Point mutations in a minibinder against a DUF5667 domain-containing protein

The target was a DUF5667 domain-containing protein from the Patescibacteria group, with the sequence: MGEISSIEGASVSGRPRKKGSIWATLGIAGALAGTAPASADAQDFNWGQFGRGLVGGLVQGQREREGQERCLQTQIPSAEELVFNAENEFETATARAHENADSALESLSHRTDLTPRARDIEERRVQTNRLSALNDARSRLAMAYHIADERVRSCTPRR

The starting design was a 64-residue minibinder: MSEEEKEELTEEEKKAIAQLQNAMERFFKTLLEVFKEYFPDEGGAEEFEALIESGKKRAEKYLQ

A model of the two together, with the target as the first chain:
């Protein structure tokens, strides 16, 4: 028999309060039902899916805050794209920093004209340059997160 | 690399990582605050918080 009490149009006056539809809009119900990919932690987070879920919920939100909701519908995807691009740039920059250091150390290992002290100095210089490049990449990513935060906060002034 | 240089690199790197961590945490906190403001006490709040926490865990690799 069923406890199937489908919610028909009986809740017409409650359209702004369709709590169940918020979950359908976010796509969370589908993921919870096991139709999601079998993904482990390797690709378990997707900025695009996350943002579309959050924005979809705002579109069907139970509140009538149209101005703030429209702002969020624009700024959340913009903030996500900013962070997504910044994370890709960070991965490229850090990989390059490591590759440049490895290449420099390999070239150094083939030199036969260096005293042990001179070789140590050059190796330290390579590692200092690597760290500087890594920290620059970290600073740029931090700035992207700050800008993304500001974009979203601009829609919801503090009360 | 000498022990002193390792210590200095660690301090500068720790500072840069902490700044990045703070920026990430502020952003994820903002997203959670937006959710709470527009969907207060919805039945699926735990799933949304879990999704944000998954994003934080993914981002933790950038803090190393």
């Amino acid at each position: 028999m069923g406890e199937i009490s489908s919610i028909e149009g009986a809740s017409v006056s409650g359209r702004p309060r369709k709590k169940g539809s918020i979950w359908a809009t976010l796509g969370i119900a589908g993921a919870l039902a096991g139709t999601a990919p079998a993904s482990a932690d390797a690709q378990d987070f997707n900025w695009g899916q996350f943002g579309r879920g959050l924005v979809g919920g705002l579109v069907q939100g139970q509140r009538e805050r149209e101005g703030q909701e429209r702002c969020l519908q624009t700024q959340i995807p913009s903030a996500e794209e900013l962070v997504f691009n910044a994370e890709n740039e960070f991965e490229t920059a850090t990989a390059r920093a490591h590759e440049n250091a490895d290449s420099a150390l390999e070239s150094l290992s083939h030199r036969t004209d260096l005293t042990p002290r001179a070789r140590d100095i050059e190796e330290r210089r390579v590692q200092t340059n690597r760290l500087s490049a890594l920290n620059d990449a970290r600073s740029r990513l931090a700035m992207a997160y700050h800008i993304a935060d500001e974009r979203v906060r601009s829609c919801t002034p503090r009360r | 690399m000498s022990e002193e240089e390792k210590e200095e690199l660690t301090e500068e790197e720790k500072k840069a990582i902490a700044q990045l961590q703070n920026a990430m945490e502020r952003f994820f906190k903002t997203l959670l605050e937006v959710f709470k403001e527009y969907f207060p006490d919805e039945g699926g709040a735990e799933e949304f918080e879990a999704l944000i926490e998954s994003g934080k865990k993914r981002a933790e690799k950038y803090l190393q």

However plausible, the structures and binding effects described here were all computed rather than measured.

The first variant carried Y62F in the binder's second helix, where the tyrosine lay against target E87, F90 and E91 and hydrogen-bonded to E91. Relative to the starting design, the mutation was predicted to leave complex formation essentially unaffected. The phenylalanine lost the hydrogen bond but kept the packing and reached target L141, suggesting that the ring mattered more than the hydroxyl. The starting sequence remained the working design, the best so far and the basis for the next variant.

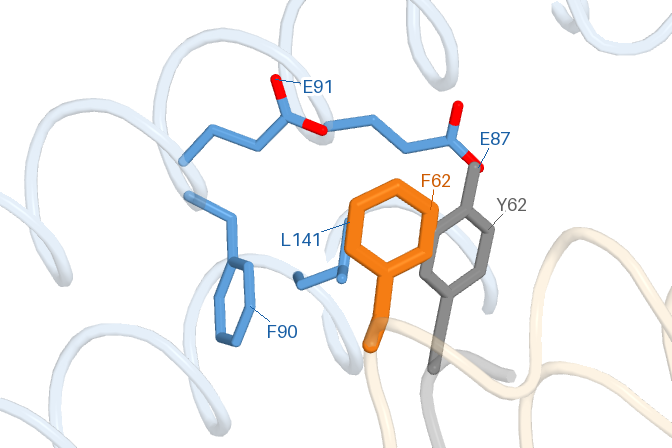
Y62F with target E87, F90, E91 and L141, showing the old side chain in gray, the new one in orange and target residues in blue. The close-ups each come from a single predicted structure, whose polar contacts are dashed; the description keeps to bonds found in a majority of the models.

M24V changed a first-helix methionine that rested on target Y145. It was computed to be binding-neutral and was not kept. Valine still met Y145, so a shorter hydrophobic side chain appeared sufficient.

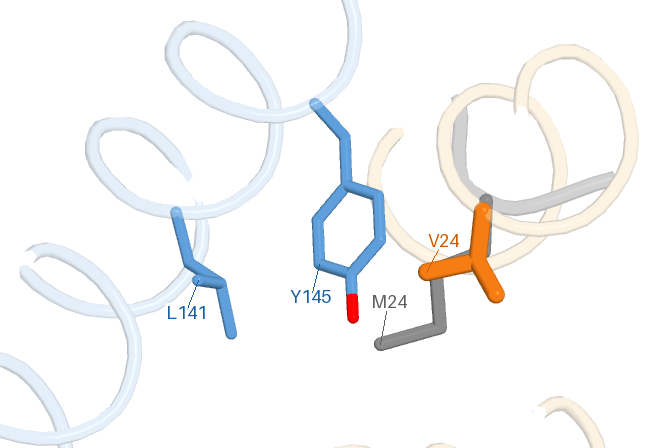
M24V with target L141 and Y145.

E47K reversed the charge of a second-helix residue that only grazed target I28. Predicted affinity was about the same, and the glutamate stayed. Lysine found no stable partner. In the shifted pose, binder F35 gained packing on target L54, perhaps offsetting the loss of binder R58's salt bridge to target E87 and binder Y62's contact with target F90.

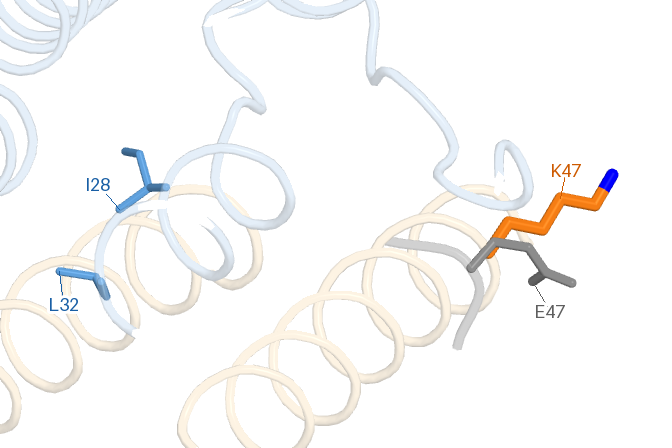
E47K with target I28 and L32.

L31M replaced a first-helix leucine that touched target V152. The variant ranked alongside the working design in predicted binding and was set aside. Methionine additionally reached target W47, F50, L54 and I76, but losses elsewhere, including the hydrogen bond from binder Y38 to target Q68, may have cancelled any benefit.

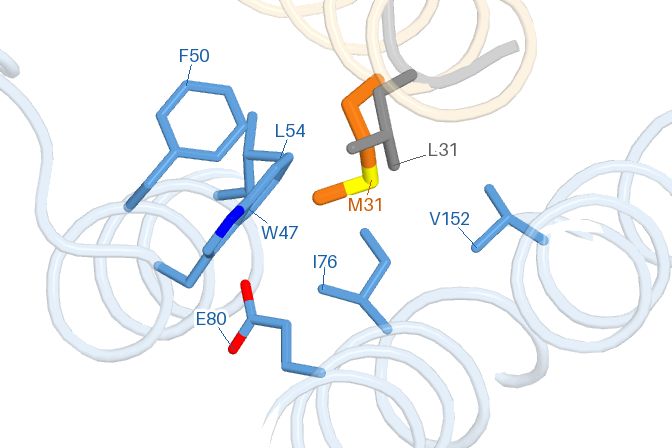
L31M with target W47, F50, L54, I76, E80 and V152.

K56Y put an aromatic ring in place of a second-helix lysine that had no lasting contact with the target. Relative to the working design, it was predicted to favor complex formation, and it was carried forward. The tyrosine made no lasting contact either, although the pose moved and binder F48 settled against target G53. The benefit was presumably indirect, and the contacts did not establish its cause.

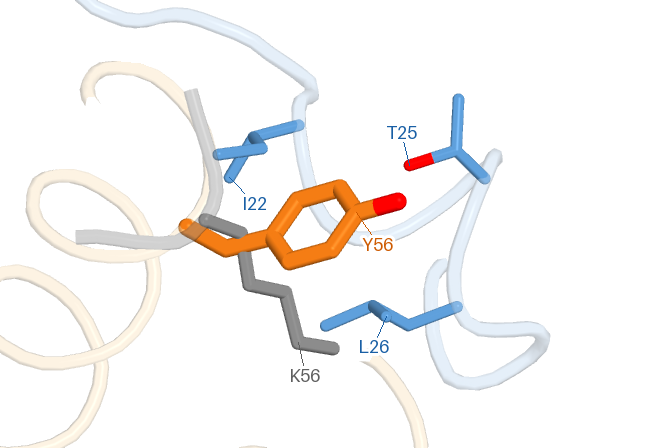
K56Y with target I22, T25 and L26, the previous binder superimposed on the new pose.

F39Q made a polar substitution in the binder's loop, where phenylalanine lay against target V55, G57 and L58. It was modelled as binding-neutral and was not adopted. Glutamine held no steady contact, which suggested that this packing had contributed little.

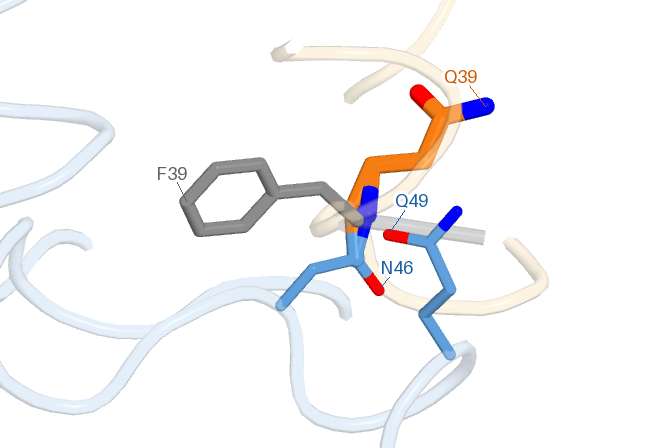
F39Q with target N46 and Q49, the previous binder superimposed on the new pose.

A23S added a hydroxyl to a first-helix alanine that sat against target A142. Computed affinity was essentially unaltered, so the alanine was retained. Serine preserved the contact and hydrogen-bonded to the backbone of A142. The new bond may only have repaid the cost of taking a hydroxyl out of water.

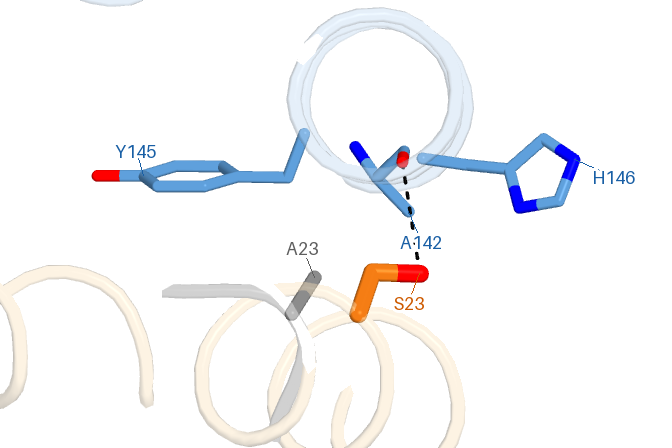
A23S with target A142, Y145 and H146.

E46L replaced a second-helix glutamate that had no regular partner on the target. The variant was predicted to rank level with the working design and was dropped. Leucine likewise stayed out of the interface, probably leaving its hydrophobic surface nothing to bury against.

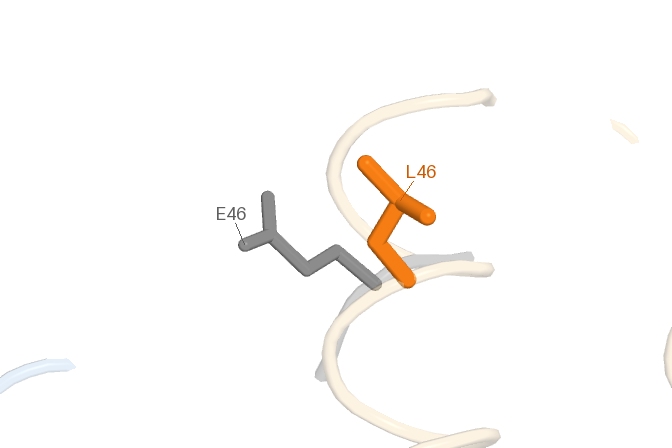
E46L, the previous binder superimposed on the new pose, with no target residue near enough to draw.

F39L tested an aliphatic side chain at the loop position that touched target V55, G57 and L58. In the prediction, complex formation seemed unaffected, and the working design stood. Like glutamine, leucine let go of this patch, reinforcing the inference that these contacts were dispensable.

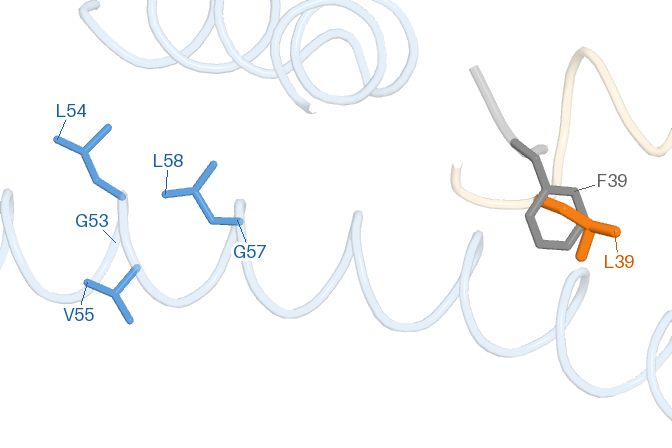
F39L with target G53, L54, V55, G57 and L58.

F35L reduced a first-helix side chain that only brushed target L54. It was a predicted gain for binding and joined K56Y in the working design. Leucine itself merely skimmed target L26, but the interface rearranged. Binder L31 now met target I76, and binder F39 met target E69 and L72. Meanwhile, binder F27 and F28 left target W47, and binder L31 left target F50. Removing the ring may have let the binder sit better on the helical surface from target E69 to I76.

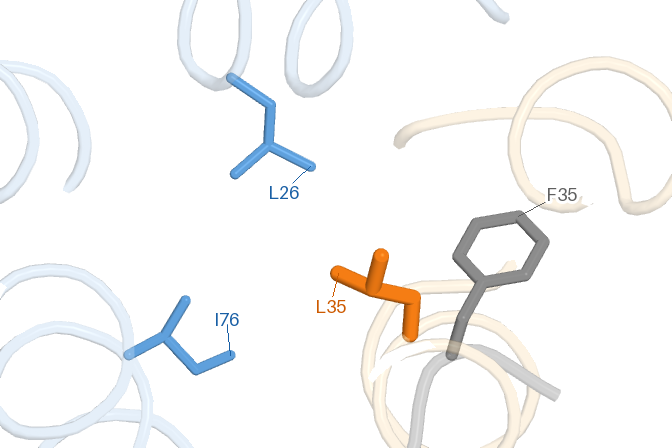
F35L with target L26 and I76, the previous binder superimposed on the new pose.

Y62F was then made in this new background, where the tyrosine contacted target E87, F90, E91 and L141 and hydrogen-bonded to E91. Expected affinity was again little changed, and the tyrosine stayed. Phenylalanine preserved the packing without the hydrogen bond, once more implying that the hydroxyl was optional.

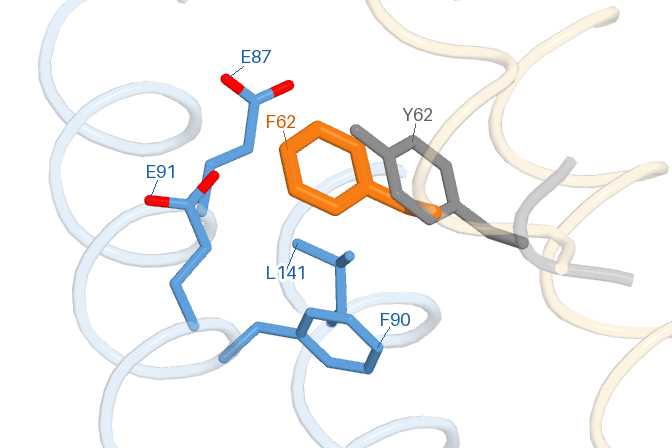
Y62F with target E87, F90, E91 and L141.

R58A truncated the second-helix arginine that formed a salt bridge with target E87. The variant ranked far below the working design in predicted binding and was rejected. Alanine made no stable contact, and the shifted pose also lost the salt bridge from binder K61 to target E91 and the packing of binder Y62 on target E87. The arginine probably helped hold the helix against this acidic patch. Because E47K had lost the R58 bridge without penalty in an earlier background, the wider disruption seemed a better explanation than that bridge alone.

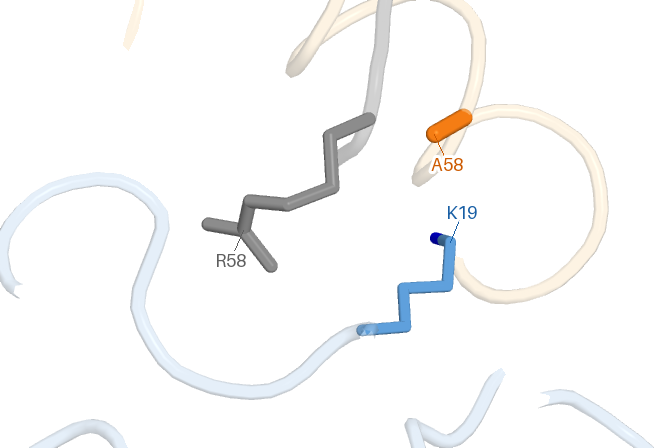
R58A with target K19, the previous binder superimposed on the new pose.

E47Y replaced a second-helix glutamate that by now had no persistent target contact. It was predicted to strongly disfavor complex formation and was discarded. Tyrosine also found no steady partner, and the contacts did not explain the result. Since lysine had been tolerated earlier, loss of negative charge alone was an unlikely cause.

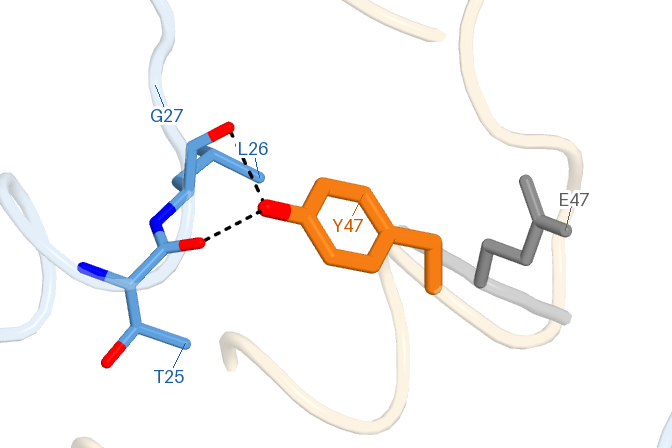
E47Y with target T25, L26 and G27, the previous binder superimposed on the new pose.

R26Q removed the charge of a first-helix arginine that formed a salt bridge with target D149 but also lay near target R153. The mutation was binding-neutral in the model and was not kept. Glutamine made only glancing contact with D149, so the lost attraction may have been balanced by relief of repulsion from R153.

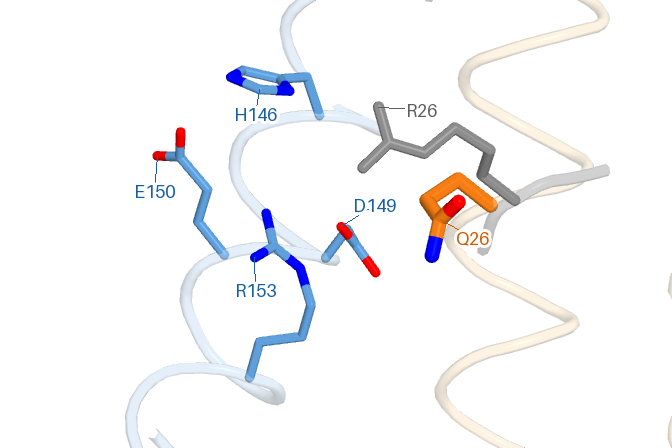
R26Q with target H146, D149, E150 and R153.

E42S changed a loop glutamate in marginal contact with target R17. Predicted affinity was compromised, and the glutamate was retained. Serine scarcely reached target L58. Despite some new contacts elsewhere, the altered pose broke the salt bridges from binder R58 and K61 to target E87 and E91, along with binder Y62's packing on target E87. The loop may therefore have influenced how the second helix was placed.

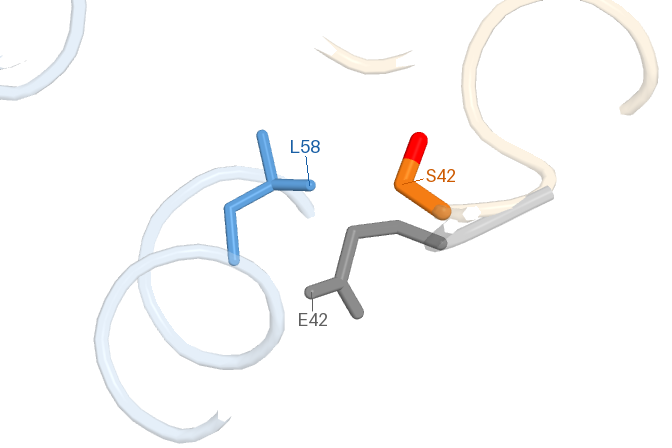
E42S with target L58, the previous binder superimposed on the new pose.

E42D shortened the same glutamate beside target R17 while preserving its charge. The variant was computed to rank far below the working design as a binder and was not adopted. Aspartate lightly touched target G53, L54, V55 and G57, and the same second-helix contacts disappeared as with serine. Negative charge was evidently not enough, and glutamate's length or its effect on loop shape probably mattered.

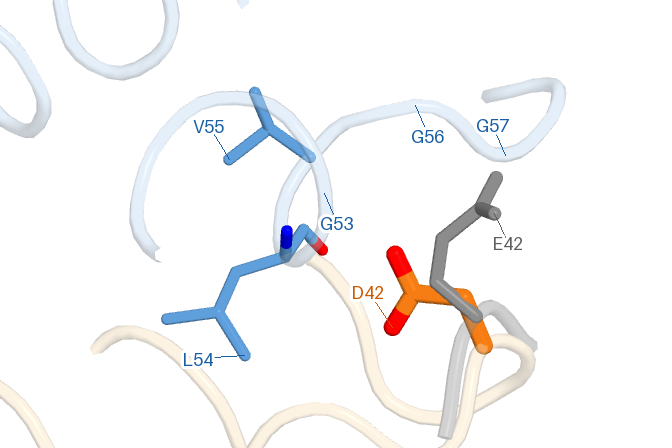
E42D with target G53, L54, V55, G56 and G57, the previous binder superimposed on the new pose.

F27Q placed an amide at a first-helix position where phenylalanine nestled among target A79, V83, Y145, A148 and D149. Relative to the working design, it was predicted to disfavor complex formation severely, and it was rejected. The variant could not be placed reliably on the target, so its contacts were unknown. A polar side chain was probably a poor substitute for the ring in this largely hydrophobic pocket.

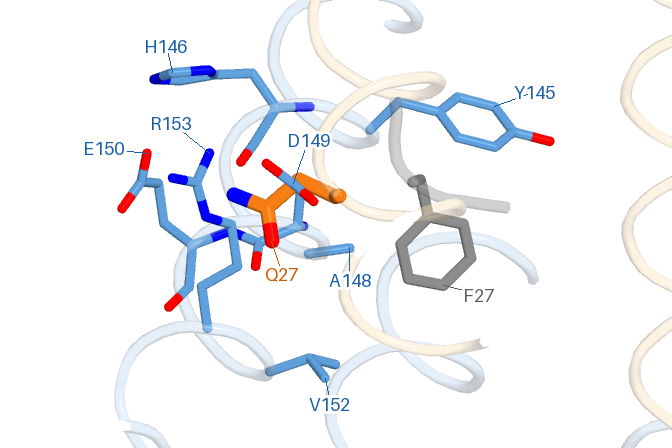
F27Q with target Y145, H146, A148, D149, E150, V152 and R153, the variant superimposed on the earlier design's pose.

The best design overall carried K56Y and F35L and was predicted to bind far better than the starting design, with a confidently modelled interface. Its sequence was: MSEEEKEELTEEEKKAIAQLQNAMERFFKTLLEVLKEYFPDEGGAEEFEALIESGYKRAEKYLQ

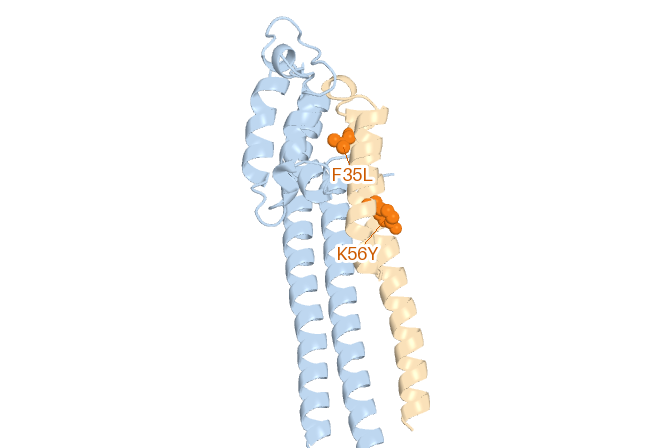
The whole final complex, with the target in pale blue, the binder in pale orange and the side chains introduced by F35L and K56Y as orange spheres.

Taken together, the predictions favored a first helix that presented a mostly hydrophobic face to the target's helices. Binder F27, in the pocket around target V83, Y145 and A148, appeared to need a large nonpolar side chain. Nearby, binder L20 and A23 covered target A142, and binder M24 and F28 rested on target Y145, with serine tolerated at binder position 23 and valine at 24. Further along, binder L31, V34, Y38 and F39 lined the surface from target E69 to I76, while binder T30 and Y38 hydrogen-bonded to target D149 and Q68, respectively. Several of these positions were never varied, and F39 was replaced only before it reached this site.

On the second helix, the predictions favored positive side chains at binder positions 58 and 61, opposite target E87 and E91, although only 58 was tested directly. Either tyrosine or phenylalanine served at binder position 62, against target F90 and L141. The predictions also preferred binder L35, Y56 and E42, none of which made much direct contact. They argued against glutamine at binder position 27, alanine at 58, tyrosine at 47, and serine or aspartate at 42, and they showed no clear reward for extra packing from methionine at 31 or an added hydrogen bond at 23.